# A minibinder against ParE, side chain by side chain

We start with a 63-residue minibinder that lays two helices across a largely helical face of its target, the bacterial plasmid stabilization system protein ParE. Every structure and binding outcome here is computed; none is measured.

The target: MPVAQKDMLEIVRYISKTLNNSDAADRLATELIVAAESVLPFPYASPVYTSVRPLKHEYRKQFVQNYIMFYWVDEKKKRVTIARVVYAKSDYKQLLE

The starting binder: NNDPEIDLGDTSGKSPRQQELERSVAYFMYYLDALVTQPDPEDRKMYERNTQRHFKRILELAQ

Here is the predicted structure of the unmutated complex.
Amino acid sequence: MPVAQKDMLEIVRYISKTLNNSDAADRLATELIVAAESVLPFPYASPVYTSVRPLKHEYRKQFVQNYIMFYWVDEKKKRVTIARVVYAKSDYKQLLE
Amino acid sequence: NNDPEIDLGDTSGKSPRQQELERSVAYFMYYLDALVTQPDPEDRKMYERNTQRHFKRILELAQ
Repeated sequence: MPVAQKDMLEIVRYISKTLNNSDAADRLATELIVAAESVLPFPYASPVYTSVRPLKHEYRKQFVQNYIMFYWVDEKKKRVTIARVVYAKSDYKQLLE
Repeated sequence: NNDPEIDLGDTSGKSPRQQELERSVAYFMYYLDALVTQPDPEDRKMYERNTQRHFKRILELAQ
């Protein structure tokens, strides 16, 4: 399973088990949709994530509630790829490749 | 709206419920990715609906 899919599964399990709150889950889904749509017109506008460690891609980050959506622009495929969705207060710097 | 074919990889040892959960997550992420690349507003509305549909399915299966 791709890492971003595992990220989303972990988030949904947390919301389902801990918060037991379908409204919170619906709001997160809606805000992820809005965030994804906001990238399309200006895919290079979000700040580049700067790392001292070499990374496979030039990741850009977009905040969504308490989460960060990391994406990169795949110019060869003419698309944006969502690489990770992580809790903003986690040690996510070690999760990026 | 026909969901695309997706490859879940090795599913040996996974229950049917777990396989359906993983499929729903894969579809959610597919449609979410599609939203960042699709210029046509009517296609974007379809992708929005499918993103939401699969997310709700994930919540049902994760309980």

On the binder's first helix, L21, V25, F28, M29, L32, L35 and V36 form a hydrophobic stripe, while D33 makes a salt bridge with target R79. The second helix brings T51 against target I33, and F55 and I58 against target V12. Residues belong to the binder unless I assign them to the target. This design is our first running best.

## L35A

L35 rests against target I33 and E37, and we trim it to alanine. Set against the running best, its predicted binding is judged worse. The candidate has no reliable placement, so I can only infer that alanine covers too little of that surface.

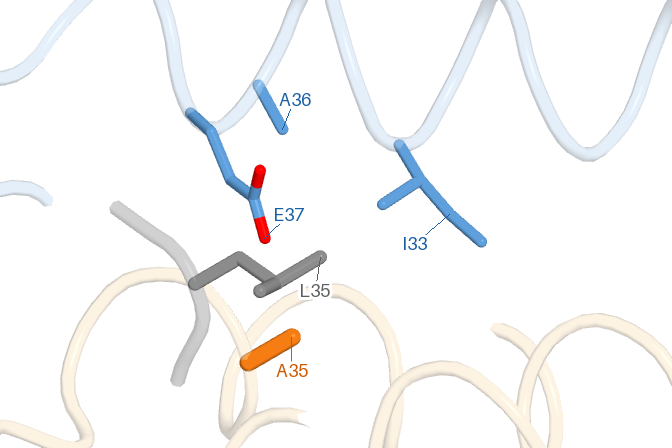
L35A beside target I33, A36 and E37, with the old side chain gray, the new one orange and target residues blue. Here and below, any dashes link polar atoms that lie close in one sampled model; the text counts only contacts that most of the models share.

## L32V/L35F

Binder L32 nestles among target L32, I33, A36 and I82. It becomes valine, while L35, against target I33 and E37, becomes phenylalanine. The prediction: a far weaker hit than the running best. Its position is uncertain. Both side chains stay hydrophobic, so shape probably matters, though either could be responsible.

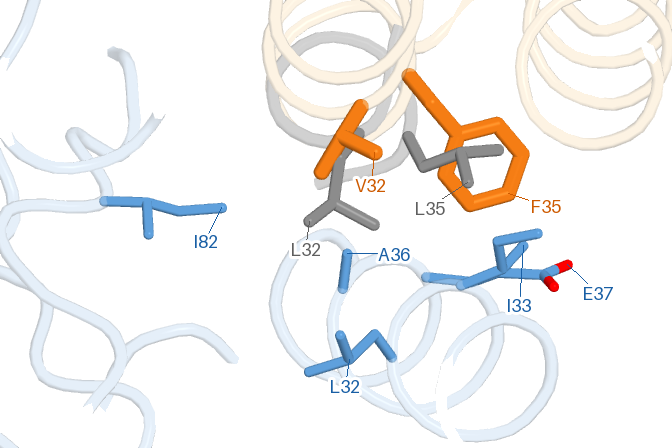
L32V/L35F with target L32, I33, A36, E37 and I82.

## F28W/D33S

F28 touches target M8; D33 pairs with target R79 and hydrogen-bonds to the backbone of target I82. Here's my read on F28W/D33S: probably a loss in predicted affinity. No dependable bound arrangement emerges. Tryptophan may crowd the interface, or the missing charge may matter.

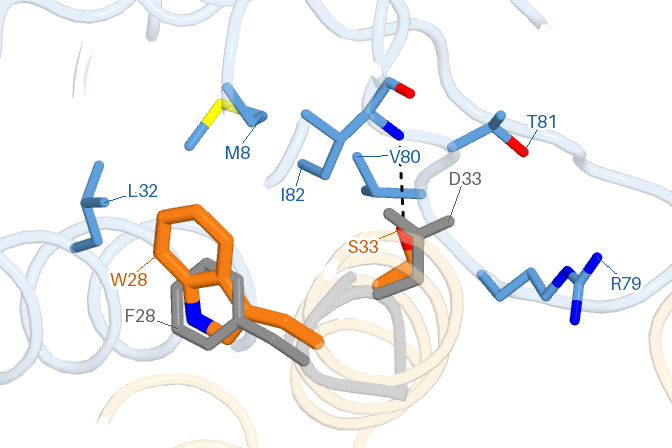
F28W/D33S with target M8, L32, R79 and I82.

## E48K/A62L

E48 touches target I33 and sits against a like charge, target E37. A62 just grazes target V12 and S16. The binder bearing E48K/A62L is predicted to outperform the running best by a wide margin, and we carry both changes forward.

K48 forms a salt bridge with target E37. L62 reaches target V12, R13, S16 and K17, with a backbone hydrogen bond to that lysine. Turning repulsion into attraction and burying more surface could both help; this candidate can't divide the credit.

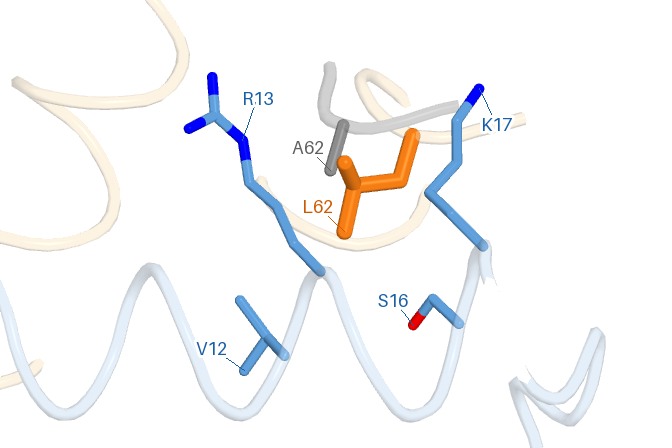
A62L with target V12, R13, S16 and K17.

## L62G

Now we take that leucine, lying against target V12, R13, S16 and K17, and remove its side chain. With L62G, modelled binding weakens sharply. Glycine keeps no lasting contact, and Q18 loses a hydrogen bond to target R13. The leucine probably anchors this end, and glycine may also loosen the helix.

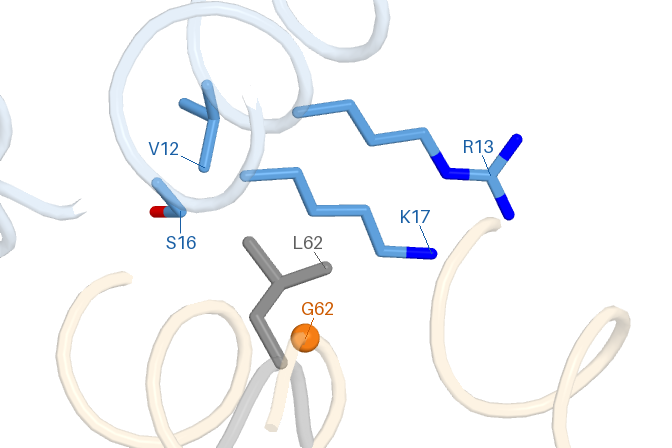
L62G with target V12, R13, S16 and K17.

## E22H/L32V

E22 touches target M1, and binder L32 meets target L32, I33, A36 and I82. When E22H/L32V is compared with the running best, its computed binding is far worse. H22 only brushes target L9, and V32 scarcely reaches target A36 and I82. Valine looks too short, although it has again arrived with another change.

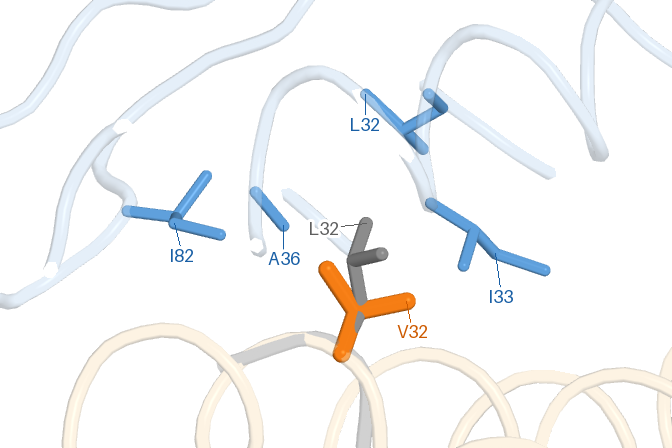
L32V with target L32, I33, A36 and I82.

## R44Y/K48Y

R44 leans on target L40, while K48 touches target I33 and pairs with target E37. The binder with tyrosine at both positions is a far weaker predicted hit. It can't be placed with confidence. Tyrosine cannot supply the salt bridge, and the rings may also be hard to accommodate.

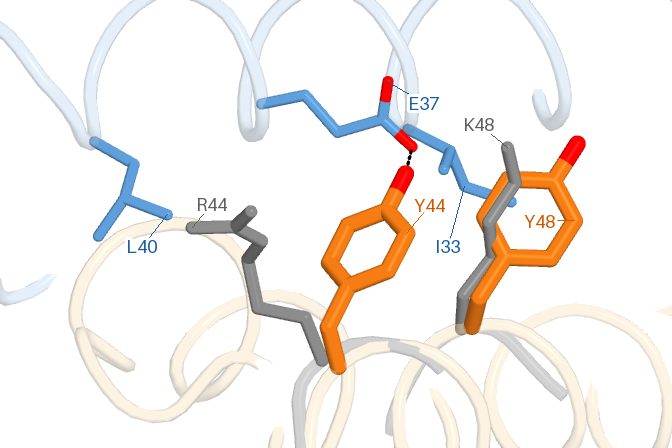
R44Y/K48Y with target I33, E37 and L40.

## L32Q/L35S

Binder L32 sits among target L32, I33, A36 and I82, and L35 now touches target E37. My read on L32Q/L35S: probably a large loss in predicted affinity. The pose is unresolved, but polar side chains would plausibly be costly to bury on this largely hydrophobic patch.

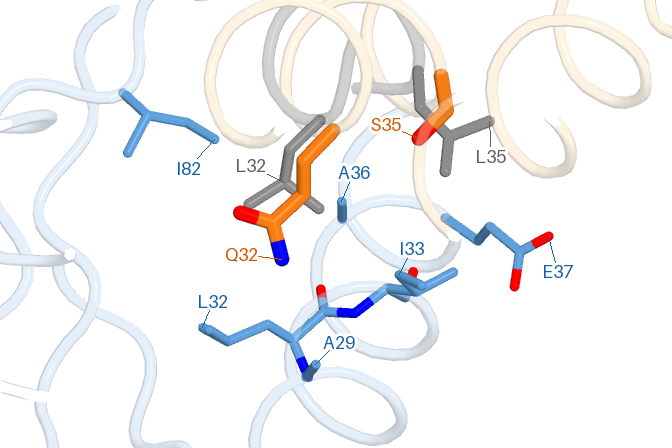
L32Q/L35S laid onto the earlier design's pose, with target L32, I33, A36, E37 and I82.

## F28L

F28 contacts target M8, A29 and L32. The binder bearing F28L is expected to perform like the running best, so we keep phenylalanine. Leucine retains only target M8, and nearby contacts rearrange, with R44 gaining a salt bridge to target E37. Apparently an aromatic ring isn't essential here.

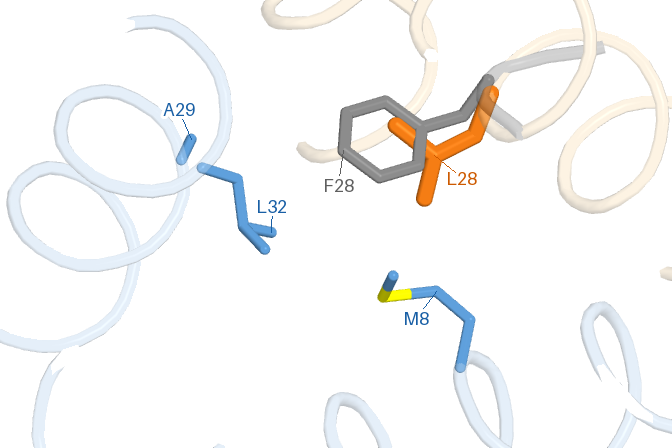
F28L with target M8, A29 and L32.

## N1Q/L35H

N1, in a loop, has no regular partner, while L35 rests on target E37. With N1Q/L35H, predicted binding weakens. Q1 stays free and H35 still touches target E37, but T37 loses its hydrogen bond to the backbone of target V80. I suspect the more polar histidine, since it sits at the interface.

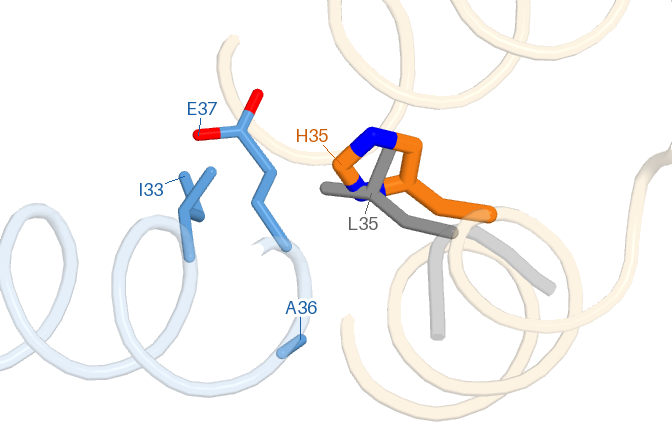
L35H with target I33, A36 and E37.

## R44M

R44, on the second helix against target L40, becomes methionine. Weighed against the running best, its predicted binding is judged better, so R44M joins E48K/A62L. M44 lies against target E37, while V36 picks up target L40 and L35 picks up target A36. A flexible, uncharged side chain may let those hydrophobic neighbors settle closer.

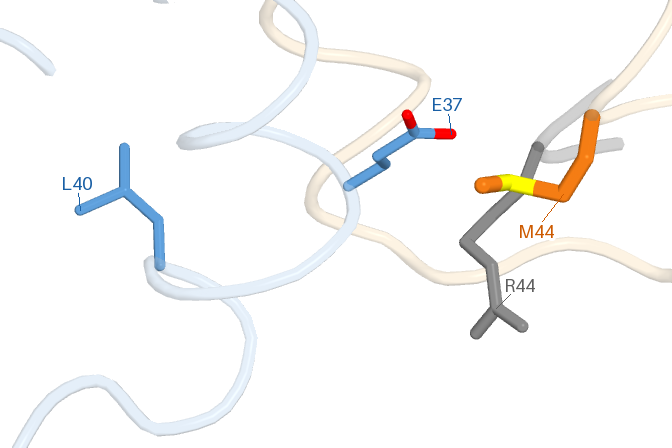
R44M with target E37 and L40.

## V36A

V36 touches target A36, L40, P41 and V80. The binder with V36A comes out as a comparable predicted hit, and valine stays. Alanine still reaches target L40 and V80. D33 loses its salt bridge, but M29, L32 and D33 gain contacts with target I82, which may compensate.

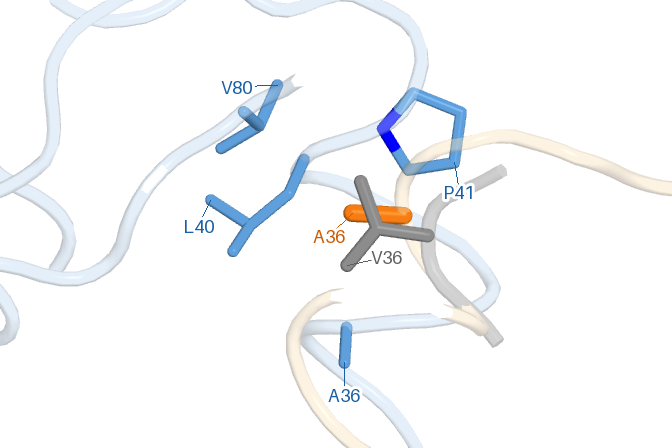
V36A with target A36, L40, P41 and V80.

## L62R

L62 currently lies against target V12, R13 and K17. Here's my read on L62R: probably a steep drop in modelled affinity. Arginine instead touches target S16 and hydrogen-bonds to the backbone of target L19. The binder shifts, and L21, E22 and V25 each lose a contact. This site seems to prefer leucine's compact hydrophobic bulk.

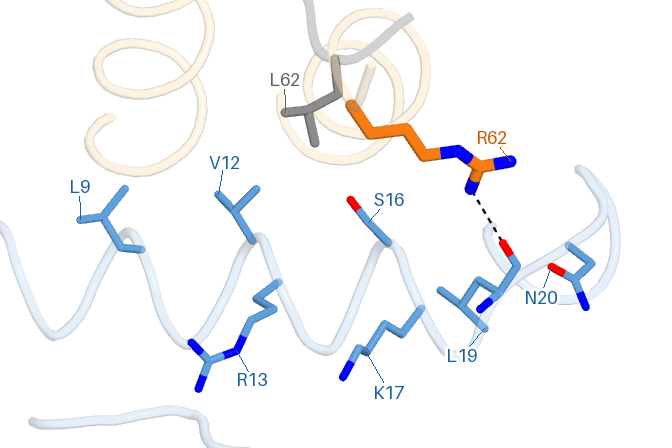
L62R with target V12, R13, S16, K17 and L19.

## A26K/Q52R

A26 skims target Q5, and Q52 skims target I33. In the prediction, the binder bearing A26K/Q52R falls far short of the running best. Both new residues engage those partners more fully, yet E22 and V25 let go of target M1, and L35 of target E37. Long, charged side chains may disturb the seating, but the contacts don't clearly explain so large a loss.

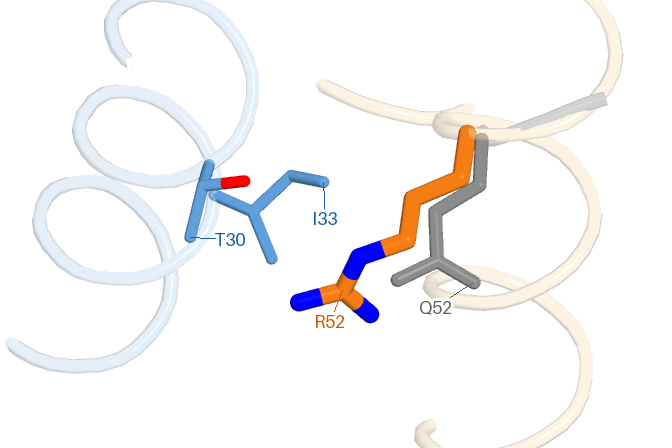
Q52R with target T30 and I33.

## F55G

F55, on the second helix, spans target V12, A25 and A29. With F55G, computed binding weakens. Glycine makes no consistent contact, and the binder moves, taking E22 from target M1 to target L9 and R13. The ring probably helps hold the binder in register.

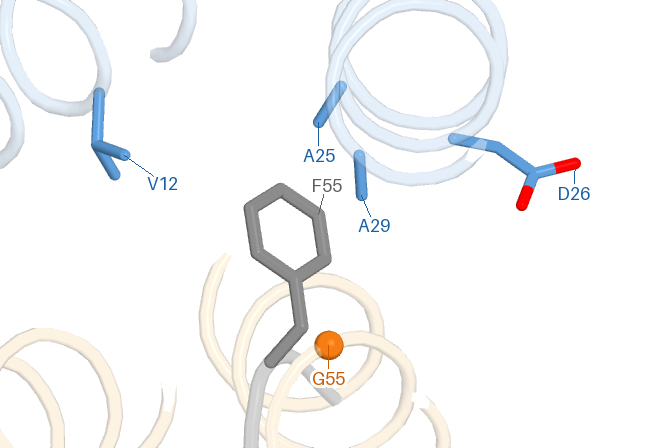
F55G with target V12, A25, D26 and A29.

## L21F/T51S

L21 touches target L9, and T51 touches target I33. Next to the running best, the L21F/T51S candidate's predicted binding is far worse. S51 keeps its partner and F21 adds target V12 and R13, but V25 leaves target M1 and Q5. The larger ring may displace the first helix, though I can't exclude the serine.

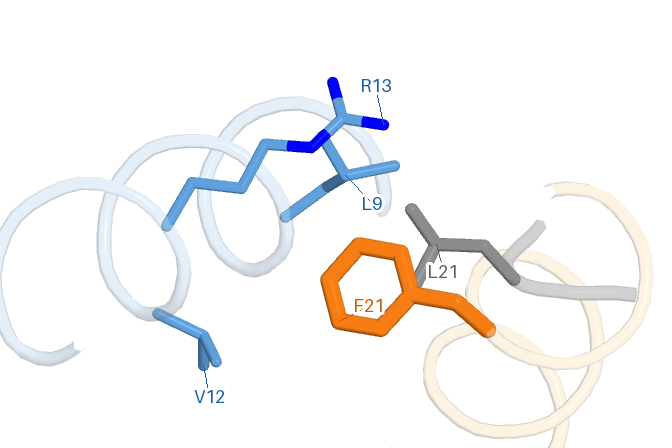
L21F with target L9, V12 and R13.

## V36L/L62Y

V36 sits among target A36, L40, P41 and V80, and L62 against target V12, R13 and K17. Enlarge them to leucine and tyrosine, and we get a far weaker predicted hit. There is no trustworthy pose to inspect; crowding at either site is plausible.

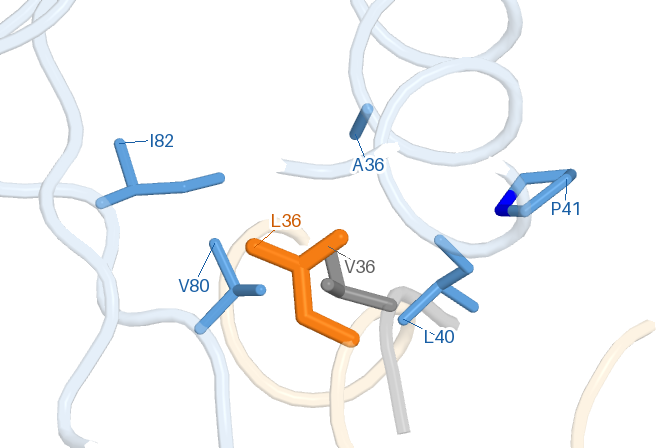
V36L with target A36, L40, P41, V80 and I82.

## K48H

K48 lies across target I33 and forms the salt bridge with target E37. My read on K48H: probably a major loss in computed affinity. Histidine keeps both partners, but the salt bridge becomes a hydrogen bond. Since histidine is shorter and mostly neutral, this lone change suggests that lysine's charge and reach matter.

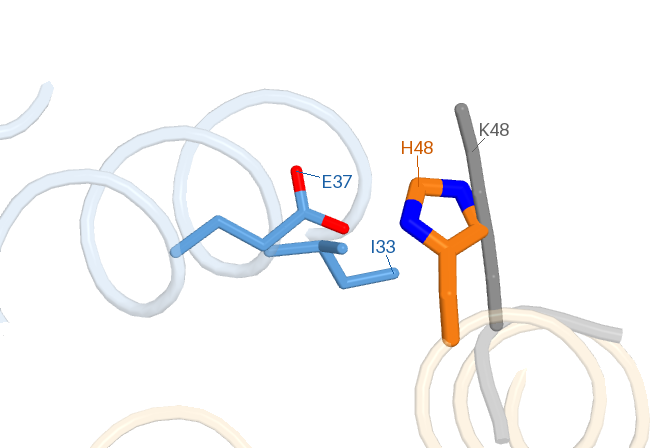
K48H with target I33 and E37.

## L21Y

L21, on the first helix against target L9, becomes tyrosine. This binder is predicted to underperform the running best badly, and its placement is unclear. Together with the candidate containing L21F, that suggests an aromatic ring fits poorly here.

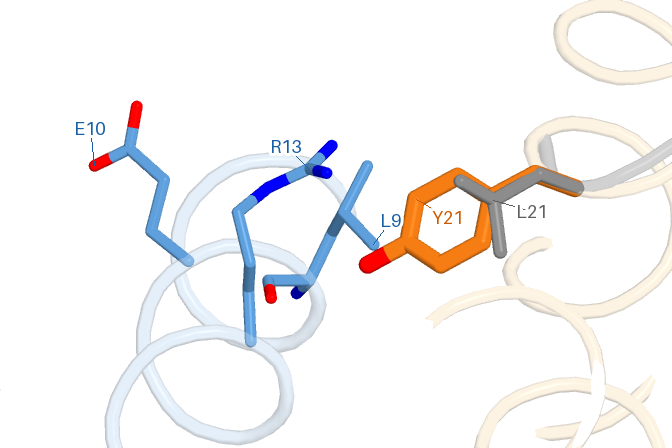
L21Y laid onto the earlier design's pose, with target L9, E10 and R13.

## R44M/E48K/A62L and what ParE wants

The best design overall carries R44M/E48K/A62L. Its interface is modelled with confidence, and its predicted binding is far better than the start's.

Its sequence: NNDPEIDLGDTSGKSPRQQELERSVAYFMYYLDALVTQPDPEDMKMYKRNTQRHFKRILELLQ

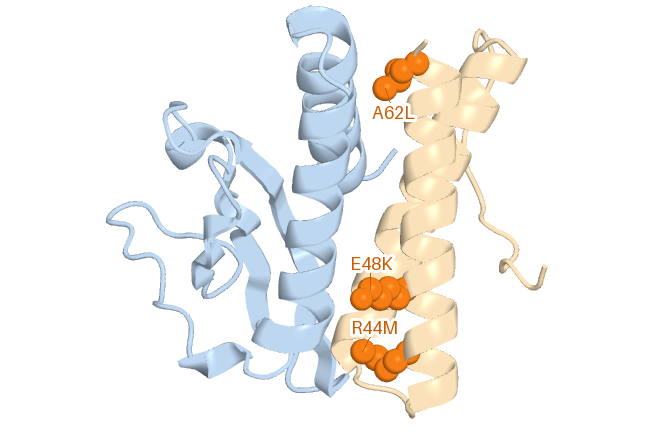
The whole final complex, with the target pale blue, the binder pale orange and side chains that differ from the start as orange spheres.

So what do the predictions favor? First, well-fitted hydrophobic side chains: leucine at binder position 21 against target L9, leucines at 32 and 35 around target A36, phenylalanine at 55 over target V12, A25 and A29, and leucine at 62 beside target V12, R13 and K17. The case for position 32 is less direct, because it never changes alone.

Second, they favor lysine at 48, opposite the negative charge of target E37, with methionine rather than arginine nearby at 44. Positions 28 and 36 allow some freedom, each tolerating a smaller nonpolar residue.

They argue against aromatic rings at 21, shortened or polar side chains at 32 and 35, loss of the positive charge at 48, glycine at 55 or 62, and arginine at 62. And whenever a larger residue gains a contact, check what the rest of the interface gives up.